The target was an OB-fold nucleic acid binding domain-containing protein from Bacillales.

Target sequence: MLSEQELIRREKLNKITQLGINPHPDHFDISHDLKDAADLPDGTEGVRVAGRIVAIRKMGKLDFISIGDIEGKLQLLLKKDVVGEETFEQFHEIIDIGDFIGVEGEMFTTKTGQKTLRIHSYKFLGKSLKPLPEKWHGIQDVELRYRQRYLDLIVTESSQKRFCFEAK

Starting minibinder sequence: GYYYEFLDFVAEVIEKFKRLGEELFKTEKSRKILSEKATDFLNKIQLLYRTHRPEDVTEEDIKKLRRIFRKVLRELYKEAAQ

In silico complex, binder last:
């Protein structure tokens, strides 16, 4: 028989899983929130930040990348000469706008005055949650309904159904 | 520990967004607004999981998320009042 504490823990873990959040992910330790990292002096090393990619500007042997969260943004610089060709090409192969990444690197300011982190290494942290559809009654794909529950379950179906992003 | 307090908070967040959808955000346009703001906040929760082990979650982490959540709710109530 499960104890009351174990039942509470299982219910809580179910709620996390329903969001598609892995309760035991491989993780990336951060040193600063994004907004705080933007205030660090140039030359600060060992800066570890994470966020969702909101923009990538590819410029041949380097990329300018913006990551953000609800509170702030930070520009990153990925240079082939710094991270090496294999890492640079892998980034382009697997990383898309909307993905979460963690990065470690050094703070500097570009010639245009933009505070930037020069990436020494990165880690893929997963895909963002899928955006909720505009058309709440237009979900017709059996796999989509099976793998994902939307906010439309809140407004069109039973209010008791759980809000689930990652059941897909 | 604060891991279970965090799980309680996530449950609170999910329940609140569901109630807003049921009670206030009933048009197709307003549901899009709710969906976008809710997803944006839930991505912040996911980021916490990707940057912390369960044992590393602190009371301050949860307080910070609560402050952000309150700001999101204020914005949603303003939208609903229009």
């Amino acid at each position: 028989m499960l104890s009351e504490q174990e039942l509470i823990r299982r219910e809580k873990l179910n709620k996390i899983t329903q969001l598609g959040i892995n309760p035991h992910p491989d993780h990336f330790d951060i040193s600063h929130d994004l907004k705080d990292a933007a205030d660090l002096p140039d030359g600060t090393e060992g800066v570890r930040v994470a966020g969702r990619i909101v923009a990538i500007r590819k410029m041949g042997k380097l990329d300018f990348i913006s990551i953000g969260d609800i509170e702030g943004k930070l520009q990153l610089l990925l240079k082939k000469d710094v991270v090496g060709e294999e890492t640079f090409e892998q980034f382009h192969e697997i990383i898309d706008i909307g993905d979460f990444i963690g990065v470690e690197g050094e703070m500097f300011t570009t010639k245009t005055g933009q505070k930037t982190l020069r990436i020494h290494s990165y880690k893929f942290l997963g895909k963002s949650l899928k955006p909720l559809p505009e058309k709440w009654h237009g979900i017709q794909d059996v796999e989509l309904r099976y793998r994902q529950r939307y906010l439309d379950l809140i407004v069109t179906e039973s209010s008791q159904k759980r809000f689930c992003f990652e059941a897909k | 520990g604060y891991y279970y307090e965090f799980l309680d908070f996530v449950a609170e967040v999910i329940e609140k967004f569901k109630r807003l959808g049921e009670e206030l955000f009933k048009t197709e346009k307003s549901r899009k607004i709710l969906s976008e703001k809710a997803t944006d906040f839930l991505n912040k929760i996911q980021l916490l999981y990707r940057t912390h082990r369960p044992e590393d979650v602190t009371e301050e982490d949860i307080k910070k998320l609560r402050r952000i959540f309150r700001k999101v709710l204020r914005e949603l109530y303003k939208e609903a009042a229009q």

All structures and binding outcomes described here were computed, and none was measured.

The first step combined Q46W and I68K, and the variant ranked worse than the starting design, which remained the parent. The binder's Gln46 had grazed the target's Phe100 and residues 127–129, while its Ile68 had rested against the target's Ile70 and Glu71. The model could not place the variant reliably. Either the bulky indole or the loss of a nonpolar contact may have been responsible.

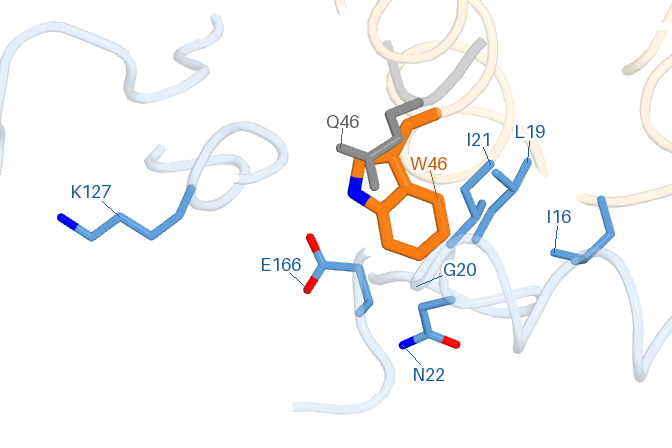
Q46W, overlaid on the parent's pose near target Ile21, Asn22 and Lys127, with the old side chain gray, the new one orange and target residues blue. The close-ups each come from a single predicted structure, whose polar contacts are dashed; the discussion ignores those that don't recur across predictions.

With G1S and A11V, the design was predicted to bind better and became the parent. Position 1 made no lasting contact either way, and Val11, in the binder's first helix, only brushed the target's Arg147. The pose shifted, however, bringing binder Tyr4 against target Arg162 and letting binder Thr39 hydrogen-bond to the backbone of target Leu132. The benefit may have been indirect.

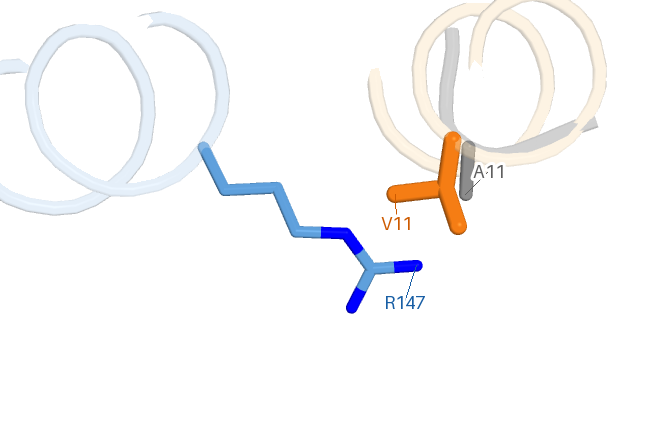
A11V beside target Arg147, with the old binder overlaid on the new pose.

L47I and E55G together ranked worse and were dropped. Leu47, in the binder's second helix, had lain on the target's Ala50, Gly51 and Phe100, whereas the loop residue Glu55 had no regular partner. No dependable pose emerged. Isoleucine branches closer to the backbone and may have fitted that surface poorly, though glycine could also have loosened the loop.

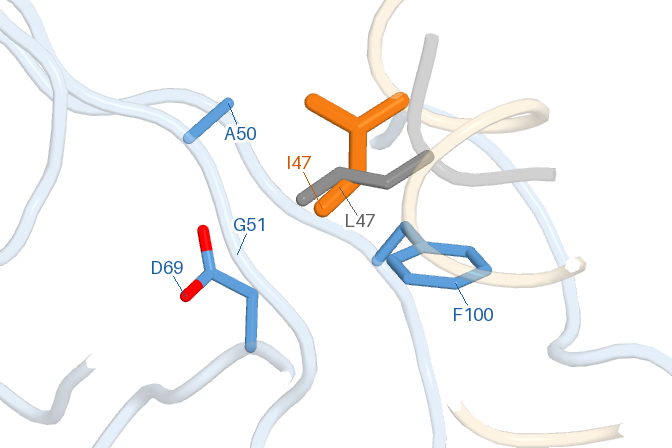
L47I among target Ala50, Gly51, Asp69 and Phe100.

A variant carrying F17G, T39W and V72E was less likely to bind, by the model, and was set aside. Binder Thr39 had touched target Pro131 and bonded to the Leu132 backbone, while the binder's Phe17 and Val72 had little or no contact. The new placement was uncertain, leaving the cause open, but glycine and glutamate in place of hydrophobic helix residues could have weakened the binder's fold.

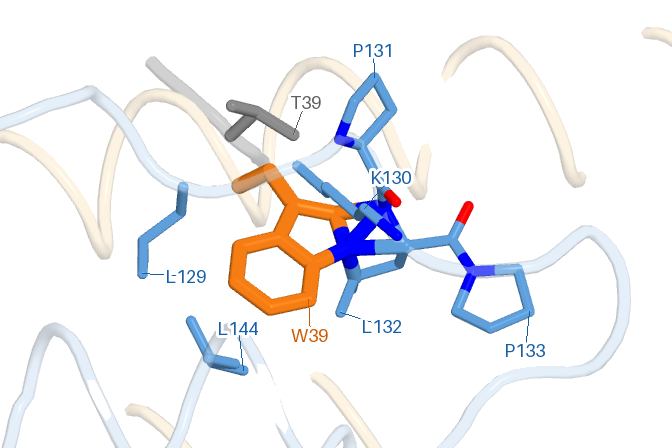
T39W beside the target segment from Leu129 to Pro133.

The next step, R31L, S35I and R53T, was computed to be unfavorable and was discarded. In the parent, the binder's Arg31 had leaned on target Trp136 and its Arg53 on target His27, and its Ser35 had hydrogen-bonded to the backbone of target Leu132. Shortening both arginines and removing the hydroxyl plausibly disturbed these contacts, but the variant gave no trustworthy pose to show it.

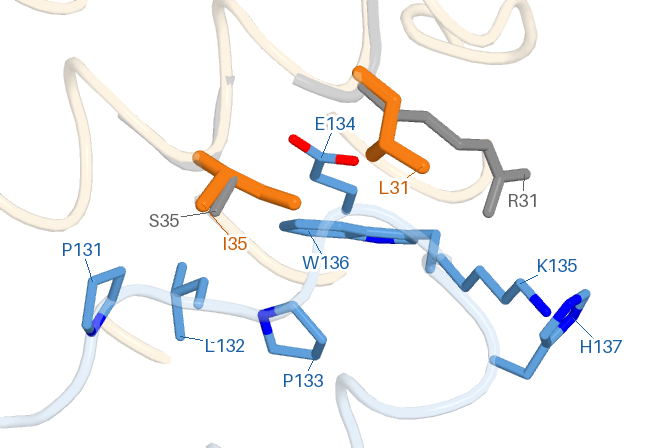
S35I and R31L, overlaid on the parent's pose near target Leu132 and Trp136.

L48F alone ranked better and was kept. Neither side chain at this second-helix position held a steady contact with the target, and the binder lost contacts elsewhere, with target Arg162 and Glu134. The interface did not explain the gain, though better packing within the binder was one possibility.

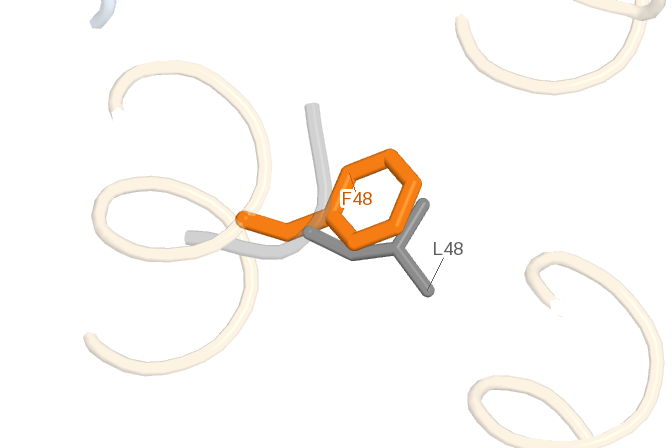
L48F, with no target residue close enough to be drawn.

K18R, E22K and K64Y were predicted to bind far worse, so the parent stood. Binder Lys18 had lain against the target's Trp136 and Ile139, while the binder's Glu22 and Lys64 had only skimmed target Trp136 and Asp33, respectively. Without a credible new pose, the loss could not be traced to one substitution.

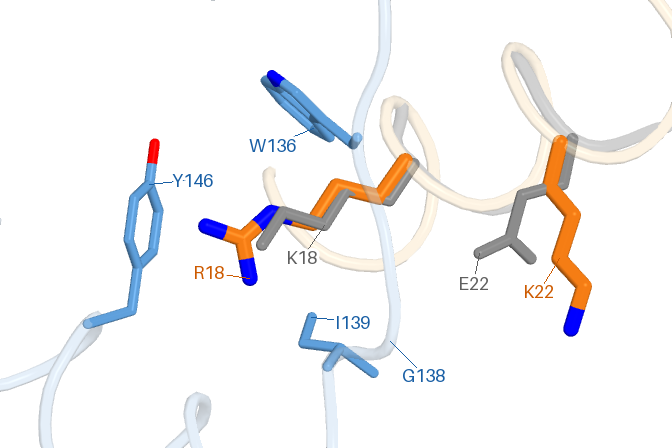
K18R and E22K, overlaid on the parent's pose near target Trp136 and Ile139.

The combination of K44L, L47E and K64E ranked far worse and was rejected. Binder Lys44 had formed salt bridges with the target's Asp69 and Glu71, which leucine cannot make. Glutamate at 47 brought a charge to the position facing the target's nonpolar Ala50, Gly51 and Phe100, and glutamate at 64 reversed a charge near target Asp33. All three were plausible liabilities, although the variant's pose was unresolved.

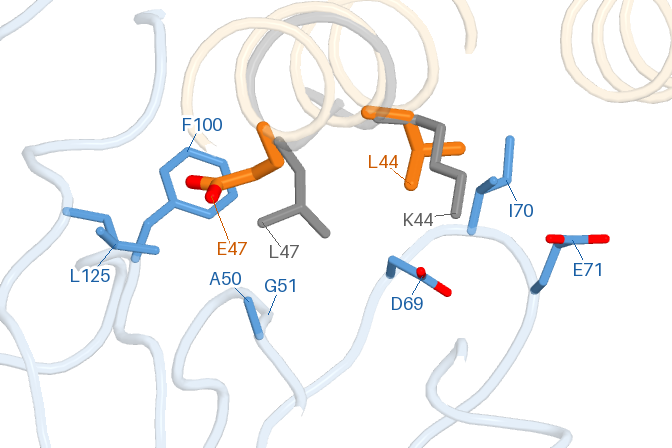
K44L and L47E, overlaid on the parent's pose near target Ala50, Asp69, Glu71 and Phe100.

Y4D with Y49F left the ranking about the same, and the parent was retained. Binder Asp4 gained a salt bridge to target Arg9. In a shifted pose, the binder's ring at 49, now without its hydroxyl, left target Ile154 for the hydrophobic group of Ile16, Ile21, Pro23 and Pro25, while its backbone stayed bonded to target His27. Lost contacts with target Tyr146 and the Lys127 backbone may have offset these gains.

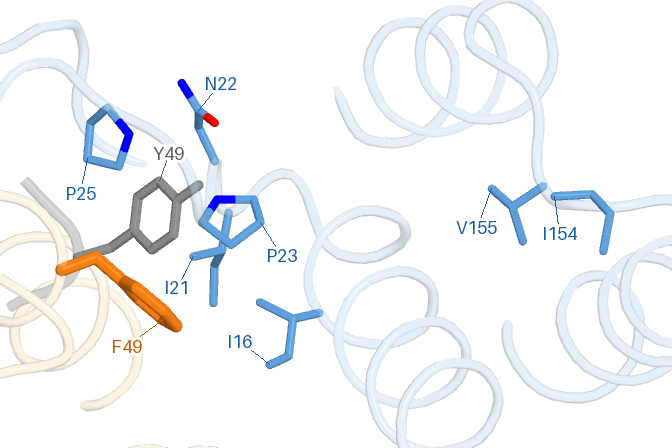
Y49F near target Ile16, Ile21, Pro23, Pro25 and Ile154.

T39W, Y49F and K71R made the design more likely to bind, by the model, and all were carried forward. Where binder Thr39 had by now only a glancing contact, tryptophan spread across the target's Arg52, Leu129, Lys130, Pro131 and Tyr150 and made hydrogen bonds to the target backbone. Binder Phe49 again took up its hydrophobic site, and Arg71 just reached target Ile70 and Glu71. The pose moved, bringing the binder's first helix against target Lys12, Leu13 and Ile16. No substitution could be credited alone, but tryptophan at 39 was evidently tolerated in this setting.

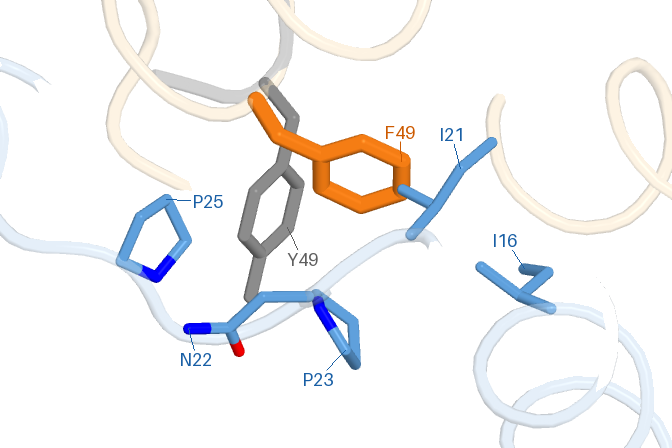
Y49F near target Ile16, Ile21, Pro23 and Pro25, with the old binder overlaid on the new pose.

Y4E, W39V and R50L were computed to be favorable and gave a new parent. Binder Glu4 formed salt bridges with the target's Arg9 and Lys12, where tyrosine had merely rested on Arg9. Binder Val39 gave up tryptophan's reach and hydrogen bonds but still covered target residues 129–131. Binder Leu50 lost arginine's bonds to the backbone of target Leu125 and Lys127, yet kept the packing on Pro25, Phe100 and Leu125 and the main-chain bond to Phe28. Nearby, binder Gln46 gained a bond to the target's Asn22 backbone.

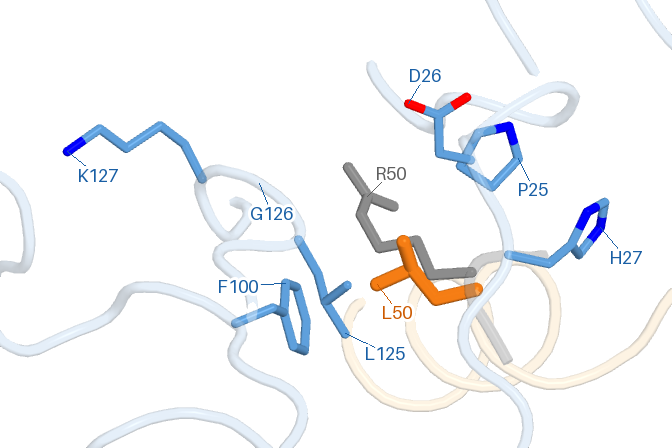
R50L beside target Pro25, Phe100 and Leu125.

Introducing S35D, L50E and K64E gave a design predicted to bind far worse, which was not kept. Binder Asp35, like the serine, made only light contact. Binder Glu50 preserved leucine's contacts but placed a carboxylate on a nonpolar patch, probably at a cost in lost hydration. Binder Glu64 paired with target Lys35 but also approached the like charge of target Glu71.

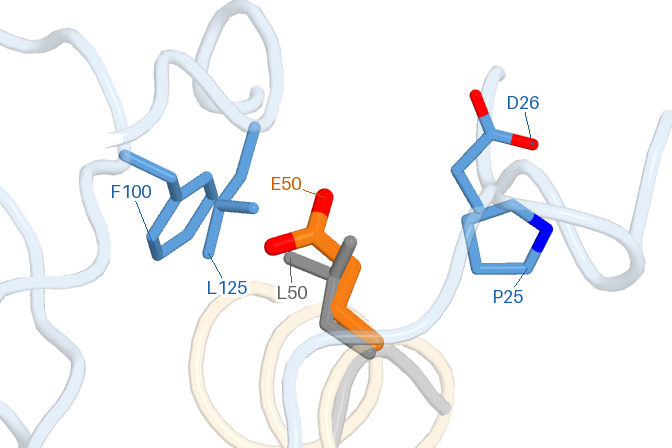
L50E near target Pro25, Asp26, Phe100 and Leu125.

The single reversion L50R ranked worse, so leucine stayed. Arginine lay on the same target patch and added a hydrogen bond to the Leu125 backbone, but binder Gln46 lost its hold on target Asn22, and binder Leu47 lost contact with target Asp69. An uncharged side chain apparently suited this site better, even with fewer hydrogen bonds.

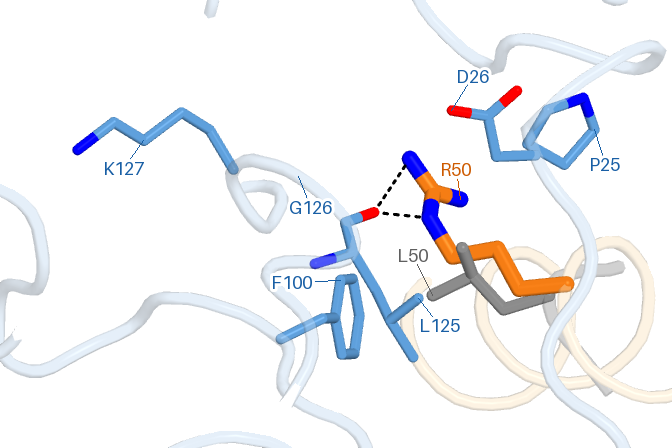
L50R near target Pro25, Phe100, Leu125 and Lys127.

Pairing V39T with L50R ranked far worse, and the parent was unchanged. Binder Thr39 held only Leu129 of valine's target partners, and in the shifted pose binder Arg50 no longer lay on target Phe100. Since L50R alone had cost less, threonine seemed to add to the penalty, perhaps because its hydroxyl replaced a methyl group useful for packing.

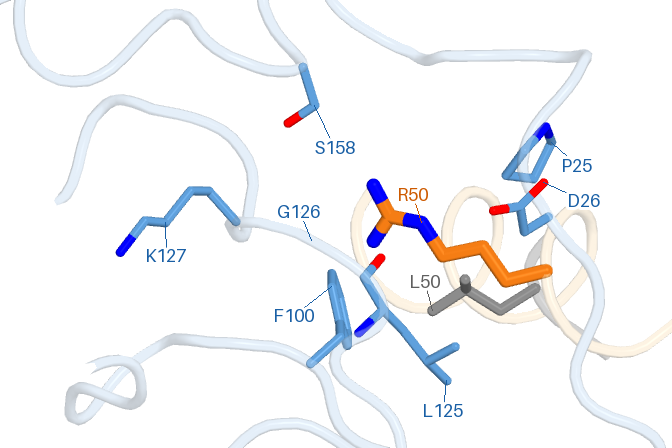
L50R near target Pro25, Phe100, Leu125 and Ser158.

R31M and K32Q made essentially no difference to predicted binding and were not adopted. Binder Met31 touched target Leu153 where arginine had touched His137, and binder Gln32 met target Pro133 and Glu134 where lysine had lacked a steady partner. These contacts appeared to matter little.

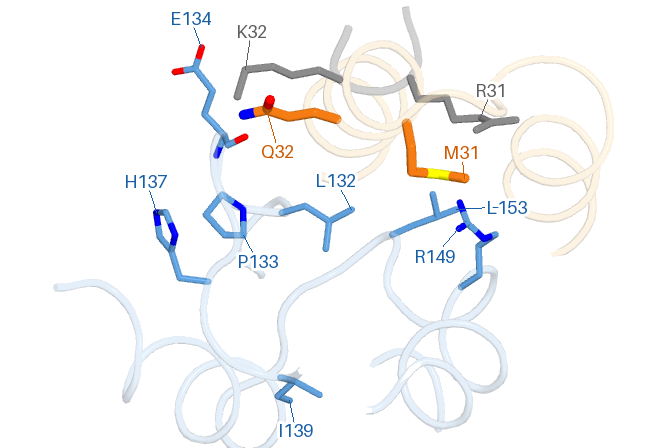
R31M and K32Q near target Pro133, Glu134, His137 and Leu153.

The best design carried G1S, Y4E, A11V, T39V, L48F, Y49F, R50L and K71R. It ranked far better than the start, and its interface was predicted with confidence.

Final sequence: SYYEEFLDFVVEVIEKFKRLGEELFKTEKSRKILSEKAVDFLNKIQLFFLTHRPEDVTEEDIKKLRRIFRRVLRELYKEAAQ

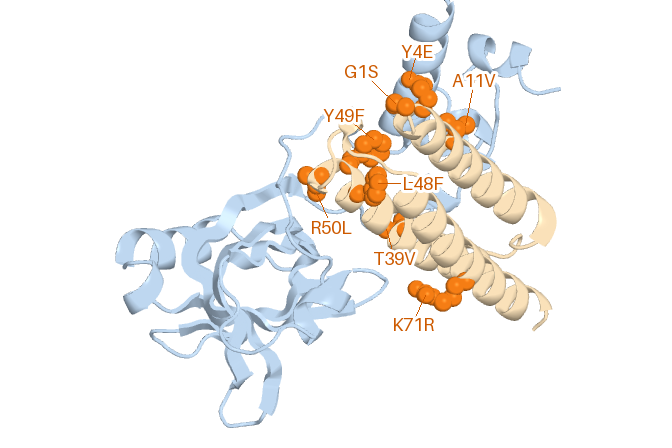
The final complex, with the target pale blue, the binder pale orange and side chains that differ from the start shown as orange spheres.

The predictions favored a binder whose second helix laid nonpolar side chains along the target: Val39 on Leu129 through Pro131, Leu47 on Ala50, Gly51 and Phe100, Phe49 among Ile16, Ile21, Pro23 and Pro25, and Leu50 on Pro25, Phe100 and Leu125. Complementary charges flanked these, with binder Glu4 facing target Arg9 and Lys12, and binder Lys44 facing target Asp69. The binder's Asn43 and Gln46 supplied hydrogen bonds to the target backbone. The clearest preferences were for leucine over arginine at binder position 50, valine over threonine at 39 (compared alongside Arg50), and phenylalanine at 48, outside the interface. On weaker evidence from combined substitutions, the predictions argued against glutamate at binder positions 47, 50 or 64, and against giving up Lys44.